Mutating a minibinder against a bacterial prolyl isomerase

The target was a peptidyl-prolyl cis-trans isomerase from a Marinimicrobia bacterium, possibly one domain of a larger protein: MNGELIIEDIIVGDGAEAENNSVITVNYTGWLRDGTKFDSSLNPGREPFRFTLGAGQVIKGWDEGVAGMKVGGKRKLTIPPIMGYGNRDMHVIPANATLVFEVELLVVE

The starting design was a helical minibinder of 90 residues: MSFDDLLEAFEKLLNNDKIFEEFLKDEEERYQKWVEEGKISKKDAKEDIEMIRRKYDDAKKGEIPLETLASYLLMPKPAFENLIDKIESQ

Co-folded model of the target and the binder:
């Protein structure tokens, strides 16, 4: 588990597919393995997150785990540290953390 | 650095535009490299940089909480790492 990206479709979307180099917009929530929520695009003052898939803008687990989603889809990603923030203490995310995300694909541009 | 230490560091960021401007210059260079590699269009790179500055400005004006700025920057991993490096080097 600690060395493997786990991808689980909660909802398989029926819209446009997210491919590498797509500009996409998602909602997401992220937790540590113990259930501590560390971030969500749904928090007050936040908005859906727009990025270029596969560019290296985000952690590797996202670039690999979101590819192939279709608009309207929702995935649970369990991301090992090597595909996340690694062994560096990023404060809200401790060193060597396994991350759990739920990601909902809203738009493919 | 603990979560409280991170928030304290972001307070220092809002009180010292030089740190943010140095950070943003590094990010502009990173985005330019991505454009040269064909990974991100020039238009999207410009929009991303403008959004980072807008979030910073909104936080300075008190229009969004400091926690929201920190949270927004968390997902662009290279940007977050760069900002932490700059803050920690003070």
């Amino acid at each position: 588990m600690n060395g493997e990206l786990i991808i689980e479709d909660i909802i398989v979307g029926d819209g446009a597919e997210a491919e590498n180099n797509s500009v996409i917009t998602v909602n997401y929530t992220g937790w540590l393995r113990d259930g501590t929520k560390f971030d969500s695009s749904l928090n007050p003052g936040r908005e859906p997150f727009r990025f270029t898939l596969g560019a290296g803008q985000v952690i590797k687990g996202w670039d690999e785990g979101v590819a192939g989603m279709k608009v309207g889809g929702k995935r649970k990603l369990t991301i090992p540290p090597i595909m996340g923030y690694g062994n560096r203490d990023m404060h809200v995310i401790p060193a060597n953390a396994t991350l759990v995300f739920e990601v909902e694909l809203l738009v493919v541009e | 650095m603990s979560f409280d230490d991170l928030l304290e560091a972001f307070e220092k960021l809002l009180n010292n535009d030089k740190i943010f401007e140095e950070f943003l210059k590094d990010e502009e260079e990173r985005y330019q490299k991505w454009v040269e590699e064909g990974k991100i269009s020039k238009k999207d790179a410009k929009e991303d940089i403008e959004m980072i500055r807008r979030k910073y400005d909104d936080a300075k004006k008190g229009e969004i909480p400091l926690e929201t700025l920190a949270s927004y920057l968390l997902m662009p991993k290279p940007a977050f790492e760069n900002l932490i490096d700059k803050i920690e080097s003070q």

The site on the target centred on an aromatic pocket lined by Tyr28, Phe49, Trp62 and Phe101. Around it lay the charged Arg46, Glu47 and Arg50, a loop from Ala55 to Ile59, and another from Arg88 to Ile93. Every structure and effect described here came from a prediction model, and none was measured. Each candidate carried one mutation and was compared with the incumbent, the best design up to that point.

Think of the first candidate, Y72L, as a large downgrade to predicted binding. The binder's Tyr72, in helix 4, had only grazed the target's Arg46 and Glu47, yet with leucine there was no reliable pose. Such light contact did not explain the loss, though the ring may have supported the binder's own structure.

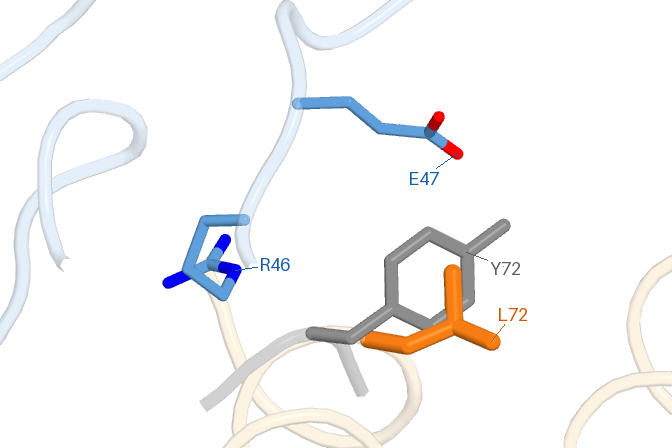
Y72L beside target Arg46 and Glu47, with the old side chain gray, the new one orange and target residues blue. In every panel, a dashed line is a polar contact in that particular model; the discussion ignores those that don't recur across predictions.

Here's what D85E did to this binder: it lowered predicted affinity. Asp85, in binder helix 5, had formed a salt bridge with the target's Arg88, whereas glutamate held no steady contact. The charge was the same, so the extra methylene probably put the carboxylate out of position.

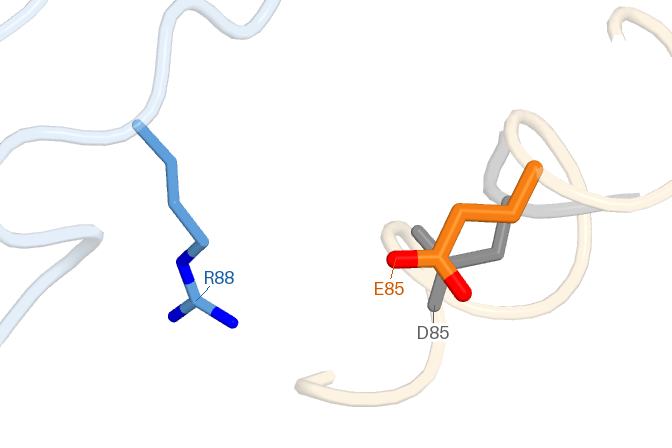
D85E with the target's Arg88.

Introducing A9L into the binder raised its predicted affinity. Ala9, in helix 1, had made no lasting contact with the target, but leucine packed against the target's His91. The larger nonpolar side chain likely filled space beside the ring that a methyl group could not reach. This candidate became the incumbent.

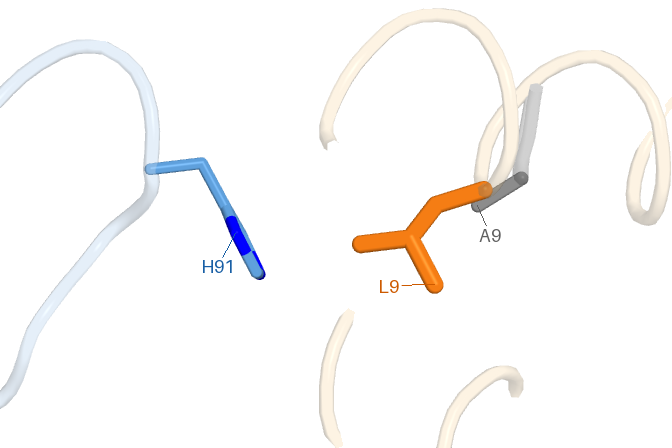
A9L with the target's His91.

Think of W34L as a downgrade to modelled binding. The binder's Trp34, in helix 2, had hydrogen bonded to the backbone of the target's Ala55 and packed against Gly56 and Gln57. Leucine only brushed Ala55. With neither a broad ring nor a side-chain donor, it seemed a poor match for this loop.

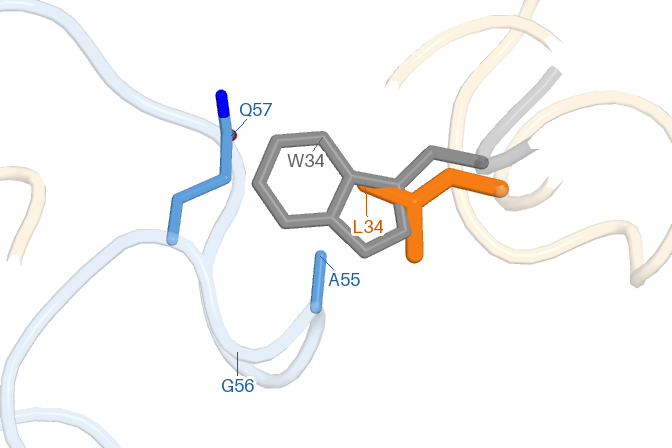
W34L with the target's Ala55, Gly56 and Gln57.

W34Y, at the same position, also lowered the binder's predicted affinity. Tyrosine offered both a ring and a donor, but it made only faint contact with the target's Ala55, Gly56 and Gln57, and the hydrogen bond was gone. Together, the two replacements suggested that the loop suited the particular size and geometry of an indole.

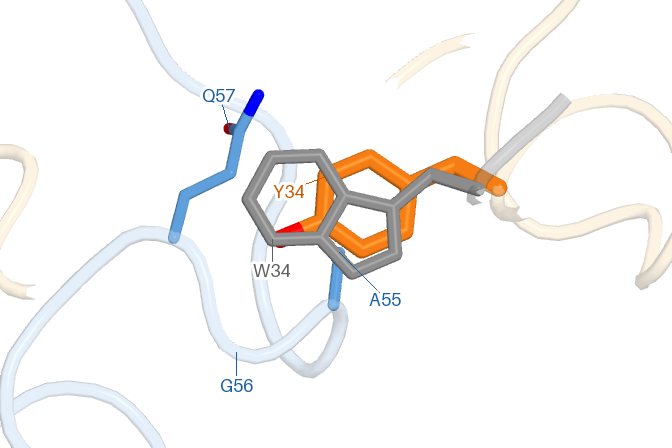
W34Y with the target's Ala55, Gly56 and Gln57.

Introducing K39V sharply lowered predicted affinity. In the binder loop after helix 2, both lysine and valine packed on the target's Ala55, so that contact did not explain the drop. However, the binder's Tyr31 and Asp48 lost their hydrogen bonds to the target's Gln57. A beta-branched residue may have distorted the loop and unsettled the helices on either side.

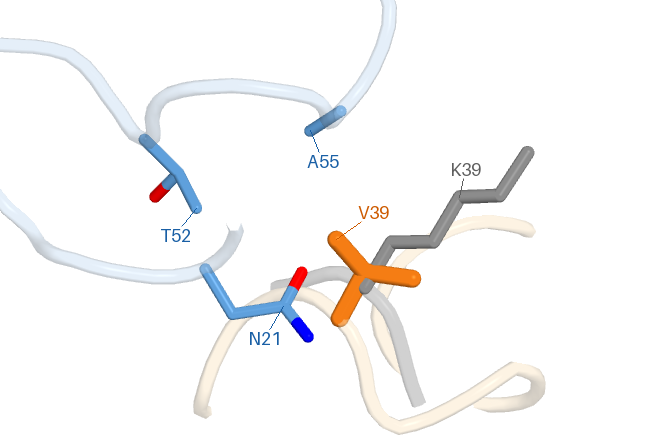
K39V with the target's Asn21, Thr52 and Ala55.

Think of K77F as a major downgrade to expected binding. Lys77, at the start of binder helix 5, had packed on the target's Ile59 and Tyr85, hydrogen bonded to the backbone of Gly84, and made a backbone-to-backbone bond with Gln57. Phenylalanine merely skimmed Gln57 and Tyr85. A slim, flexible chain with a polar tip apparently fitted where a rigid ring could not.

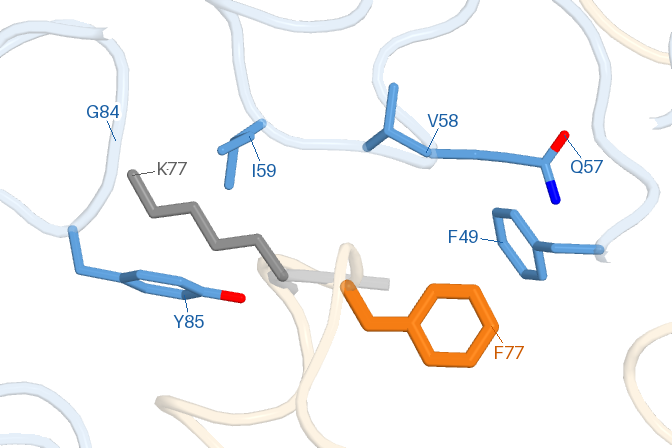
K77F with the target's Phe49, Gln57, Val58, Ile59, Gly84 and Tyr85.

Here's what E81R did: it cut predicted affinity steeply. The binder's Glu81, in helix 5, had packed on the target's Met90. Arginine kept that contact and also lay against the target's Arg88, bringing two positive charges together. Farther away, the binder's Ser71 lost its hydrogen bond to the target's Arg46, so the disturbance seemed more than local.

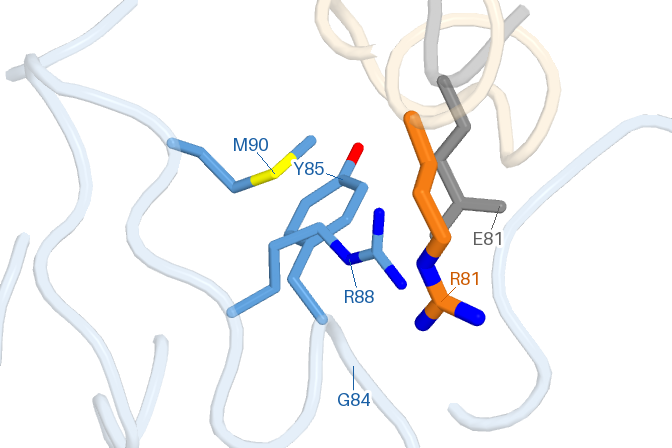
E81R with the target's Gly84, Tyr85, Arg88 and Met90.

Introducing E88Q lowered the binder's computed affinity. Glu88, near the end of helix 5, had a salt bridge with the target's Arg88 and a hydrogen bond to its His91. Neutral glutamine kept only the hydrogen bond. Losing the charge pair may have contributed, but packing around the binder's Leu74 and Met75 changed too, leaving the cause uncertain.

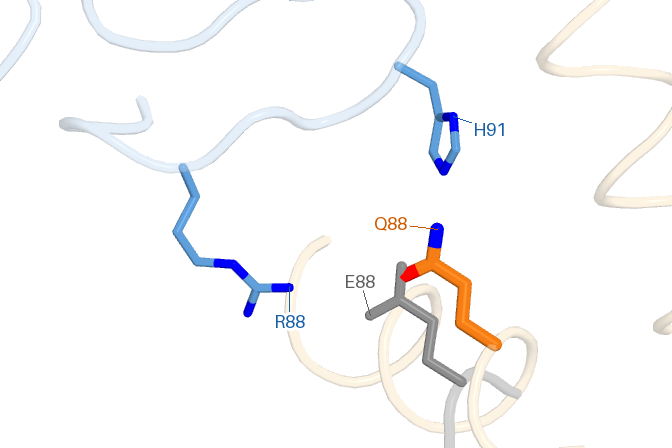
E88Q with the target's Arg88 and His91.

Think of E81D as a large downgrade to predicted binding. The binder's shorter aspartate gave up the packing on the target's Met90 and instead leaned on its Arg88, forming a salt bridge. Since arginine had also fared badly here, charge alone could not account for both results. Each replacement moved toward Arg88 and cost the binder's Ser71 its bond to the target's Arg46, hinting that glutamate helped keep the binder seated.

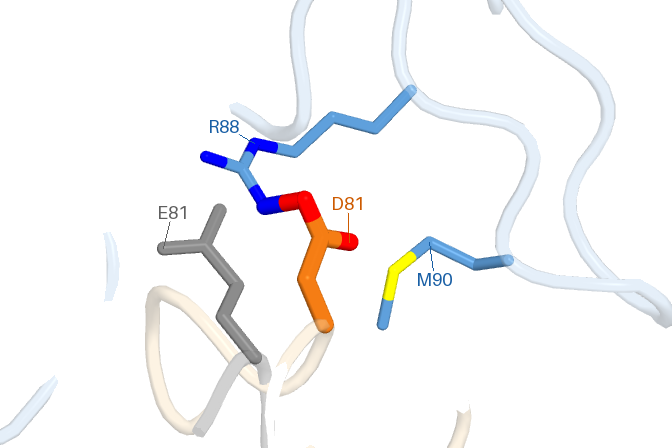
E81D with the target's Arg88 and Met90.

Here's what M75Q did to this binder: it greatly lowered predicted affinity. Met75, in the loop between helices 4 and 5, had reached into the target's pocket to pack on Tyr28, Phe49, Trp62 and Phe101. Glutamine retained only Phe49, and new contacts from the binder's neighbouring Pro76 did not compensate. The aromatic lining probably welcomed a nonpolar thioether far more than a polar amide.

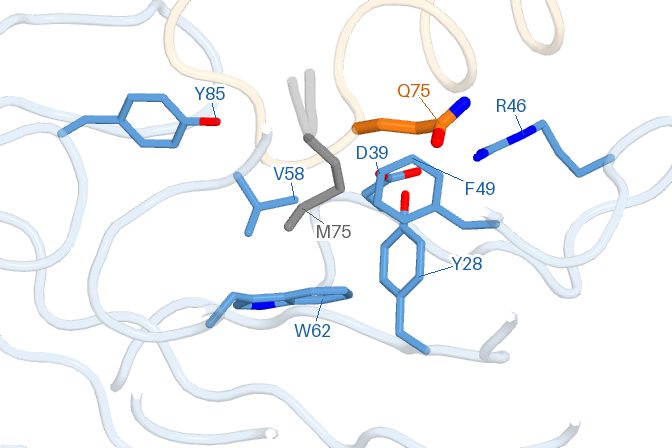
M75Q with the target's Tyr28, Asp39, Arg46, Phe49, Val58, Trp62 and Tyr85.

Introducing D85E again, now alongside A9L, lowered predicted affinity by a wide margin. As before, the binder's glutamate failed to keep aspartate's salt bridge with the target's Arg88, and this time the binder's Glu88 lost its bridge to that arginine too. The repeat strengthened the inference that side-chain length mattered here.

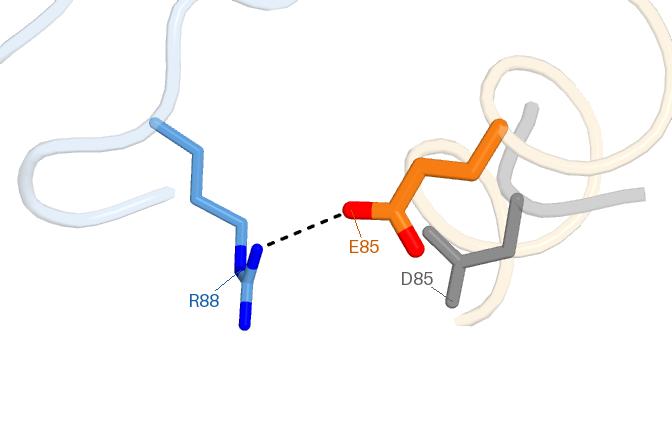
D85E in the A9L background, with the target's Arg88.

Think of K55E as a severe downgrade to modelled binding. Lys55, in binder helix 3, had formed a salt bridge with the target's Glu47. After the charge reversal, the model found no dependable pose. Turning an attraction into a repulsion was the likely cause, though no new contacts could be read to confirm it.

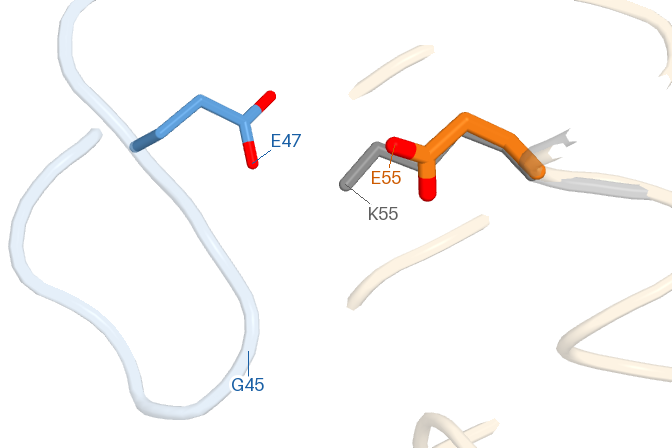
K55E laid onto the incumbent's pose, with the target's Gly45 and Glu47.

Here's what F80H did: it lowered predicted affinity. The binder's Phe80, in helix 5, had packed on the target's Met90, while histidine only grazed its Arg88. The pose shifted, and the distant salt bridge between the binder's Glu47 and the target's Arg50 broke. The smaller, more polar ring was probably a poorer partner for methionine.

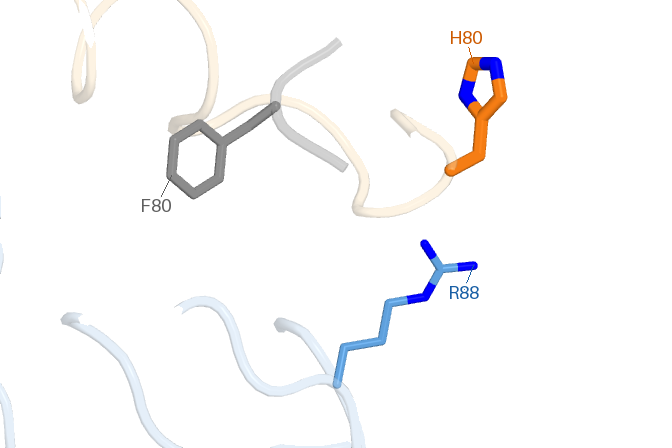
F80H with the target's Arg88, showing the previous binder laid onto the new pose.

Introducing P76Q into the binder greatly raised its predicted affinity. Proline and glutamine both packed on the target's Phe49, so the direct contacts did not explain the gain. Next door in the same loop, the binder's Met75 gained packing on the target's Ile59, and removing proline's backbone constraint may have let the loop settle. Although the binder's Glu88 lost its salt bridge with the target's Arg88, this became the incumbent, carrying A9L and P76Q.

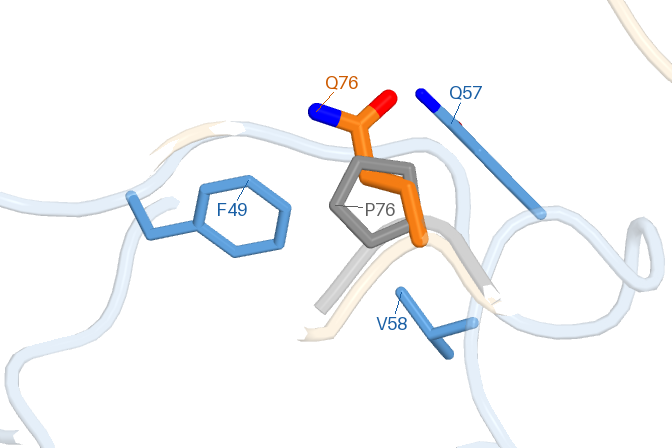
P76Q with the target's Phe49, Gln57 and Val58.

Think of F3W as an upgrade to predicted binding. In binder helix 1, tryptophan kept phenylalanine's packing on the target's Val92 and added a hydrogen bond to the backbone of its Phe38. The indole NH, which phenylalanine lacks, plausibly made the difference. The binder's Ser2 also gained a backbone bond with the target's His91, and its Gln76 a hydrogen bond to the target's Gln57. F3W joined the incumbent.

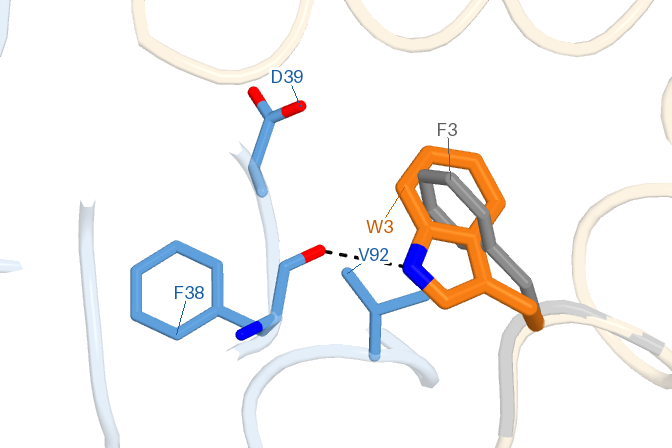
F3W with the target's Phe38, Asp39 and Val92.

Here's what D48G did to this binder: it left predicted affinity about the same. Asp48, in helix 3, had a salt bridge with the target's Arg50 and a hydrogen bond to its Gln57, and glycine kept neither. Other binder residues touched both partners, which perhaps made the aspartate redundant. The incumbent stayed.

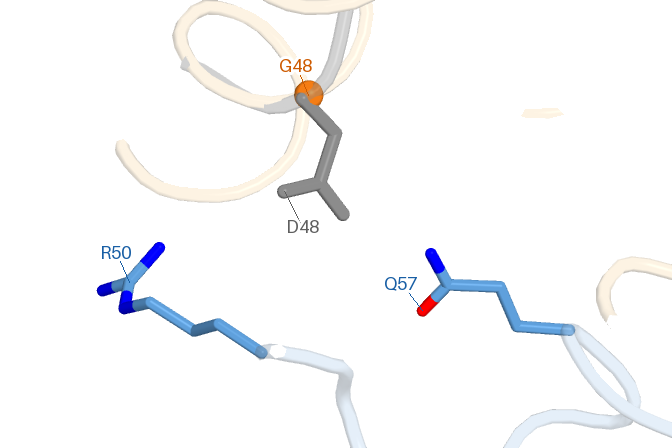
D48G with the target's Arg50 and Gln57.

Introducing E88H kept predicted affinity roughly level. The binder's Glu88 had hydrogen bonded to the target's His91, which the new histidine only brushed. Unlike when E88Q was tried, there was no salt bridge with the target's Arg88 left to lose, which might explain the milder result. The mutation was not kept.

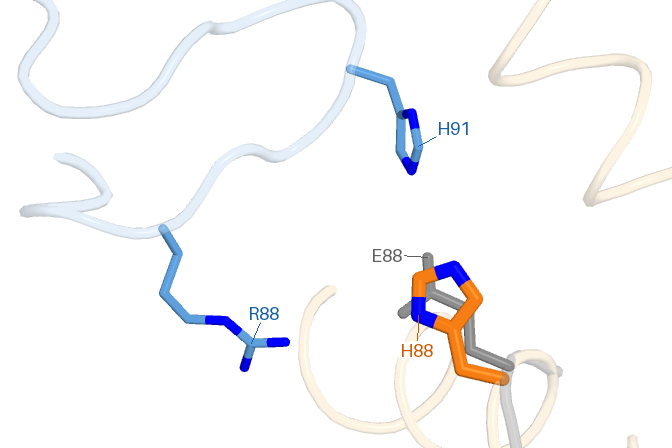
E88H with the target's Arg88 and His91.

Think of Q76R as a neutral mutation for predicted binding. Like the binder's glutamine, arginine packed on the target's Phe49 and hydrogen bonded to its Gln57, and it added a bond to the backbone of its Arg50. Meanwhile, the binder's Met75 lost a backbone bond with the target's Ile59, possibly offsetting that gain. Either flexible residue appeared to suit the loop, and glutamine stayed.

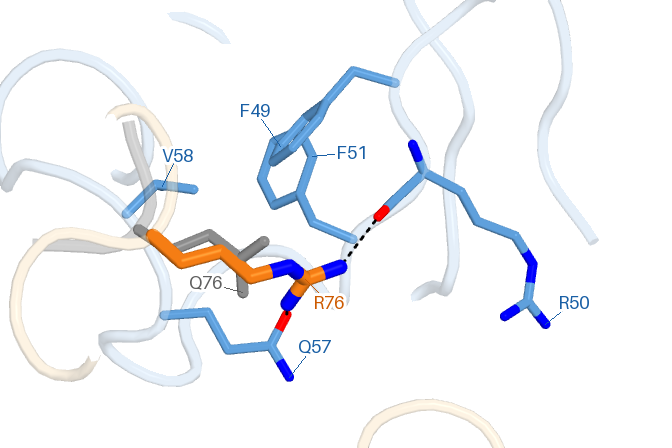
Q76R with the target's Phe49, Arg50, Phe51, Gln57 and Val58.

The best design combined F3W, A9L and P76Q. It had a confidently modelled interface and was predicted to bind far better than the starting design.

Its sequence was: MSWDDLLELFEKLLNNDKIFEEFLKDEEERYQKWVEEGKISKKDAKEDIEMIRRKYDDAKKGEIPLETLASYLLMQKPAFENLIDKIESQ

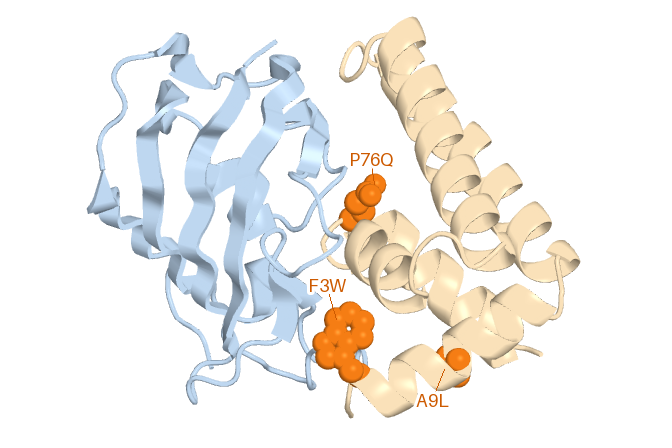
The final complex, with the target pale blue, the binder pale orange and the side chains changed from the start as orange spheres.

For this target, the predictions favored a nonpolar anchor in the aromatic pocket, supplied by the binder's Met75, followed by a flexible glutamine or arginine at 76 and a slender Lys77. They favored tryptophan at binder positions 3 and 34, where an indole could both pack and bond to the target's backbone. Nonpolar bulk suited the target's Met90 and His91, met by the binder's Phe80 and Leu9 respectively.

Around the rim, the predictions favored the binder's Lys55 opposite the target's Glu47, and the binder's short Asp85 opposite the target's Arg88. They also favored keeping the binder's Lys39, Tyr72 and Glu81, for less obvious reasons. Binder position 48 tolerated glycine, and position 88 tolerated histidine in the final background, although glutamine there had fared worse earlier.

The changes the predictions disfavored were a polar amide in the pocket, proline at binder position 76, a rigid ring at 77, smaller side chains at 34, a charge reversal at 55, and even the seemingly safe swaps between aspartate and glutamate at 81 and 85.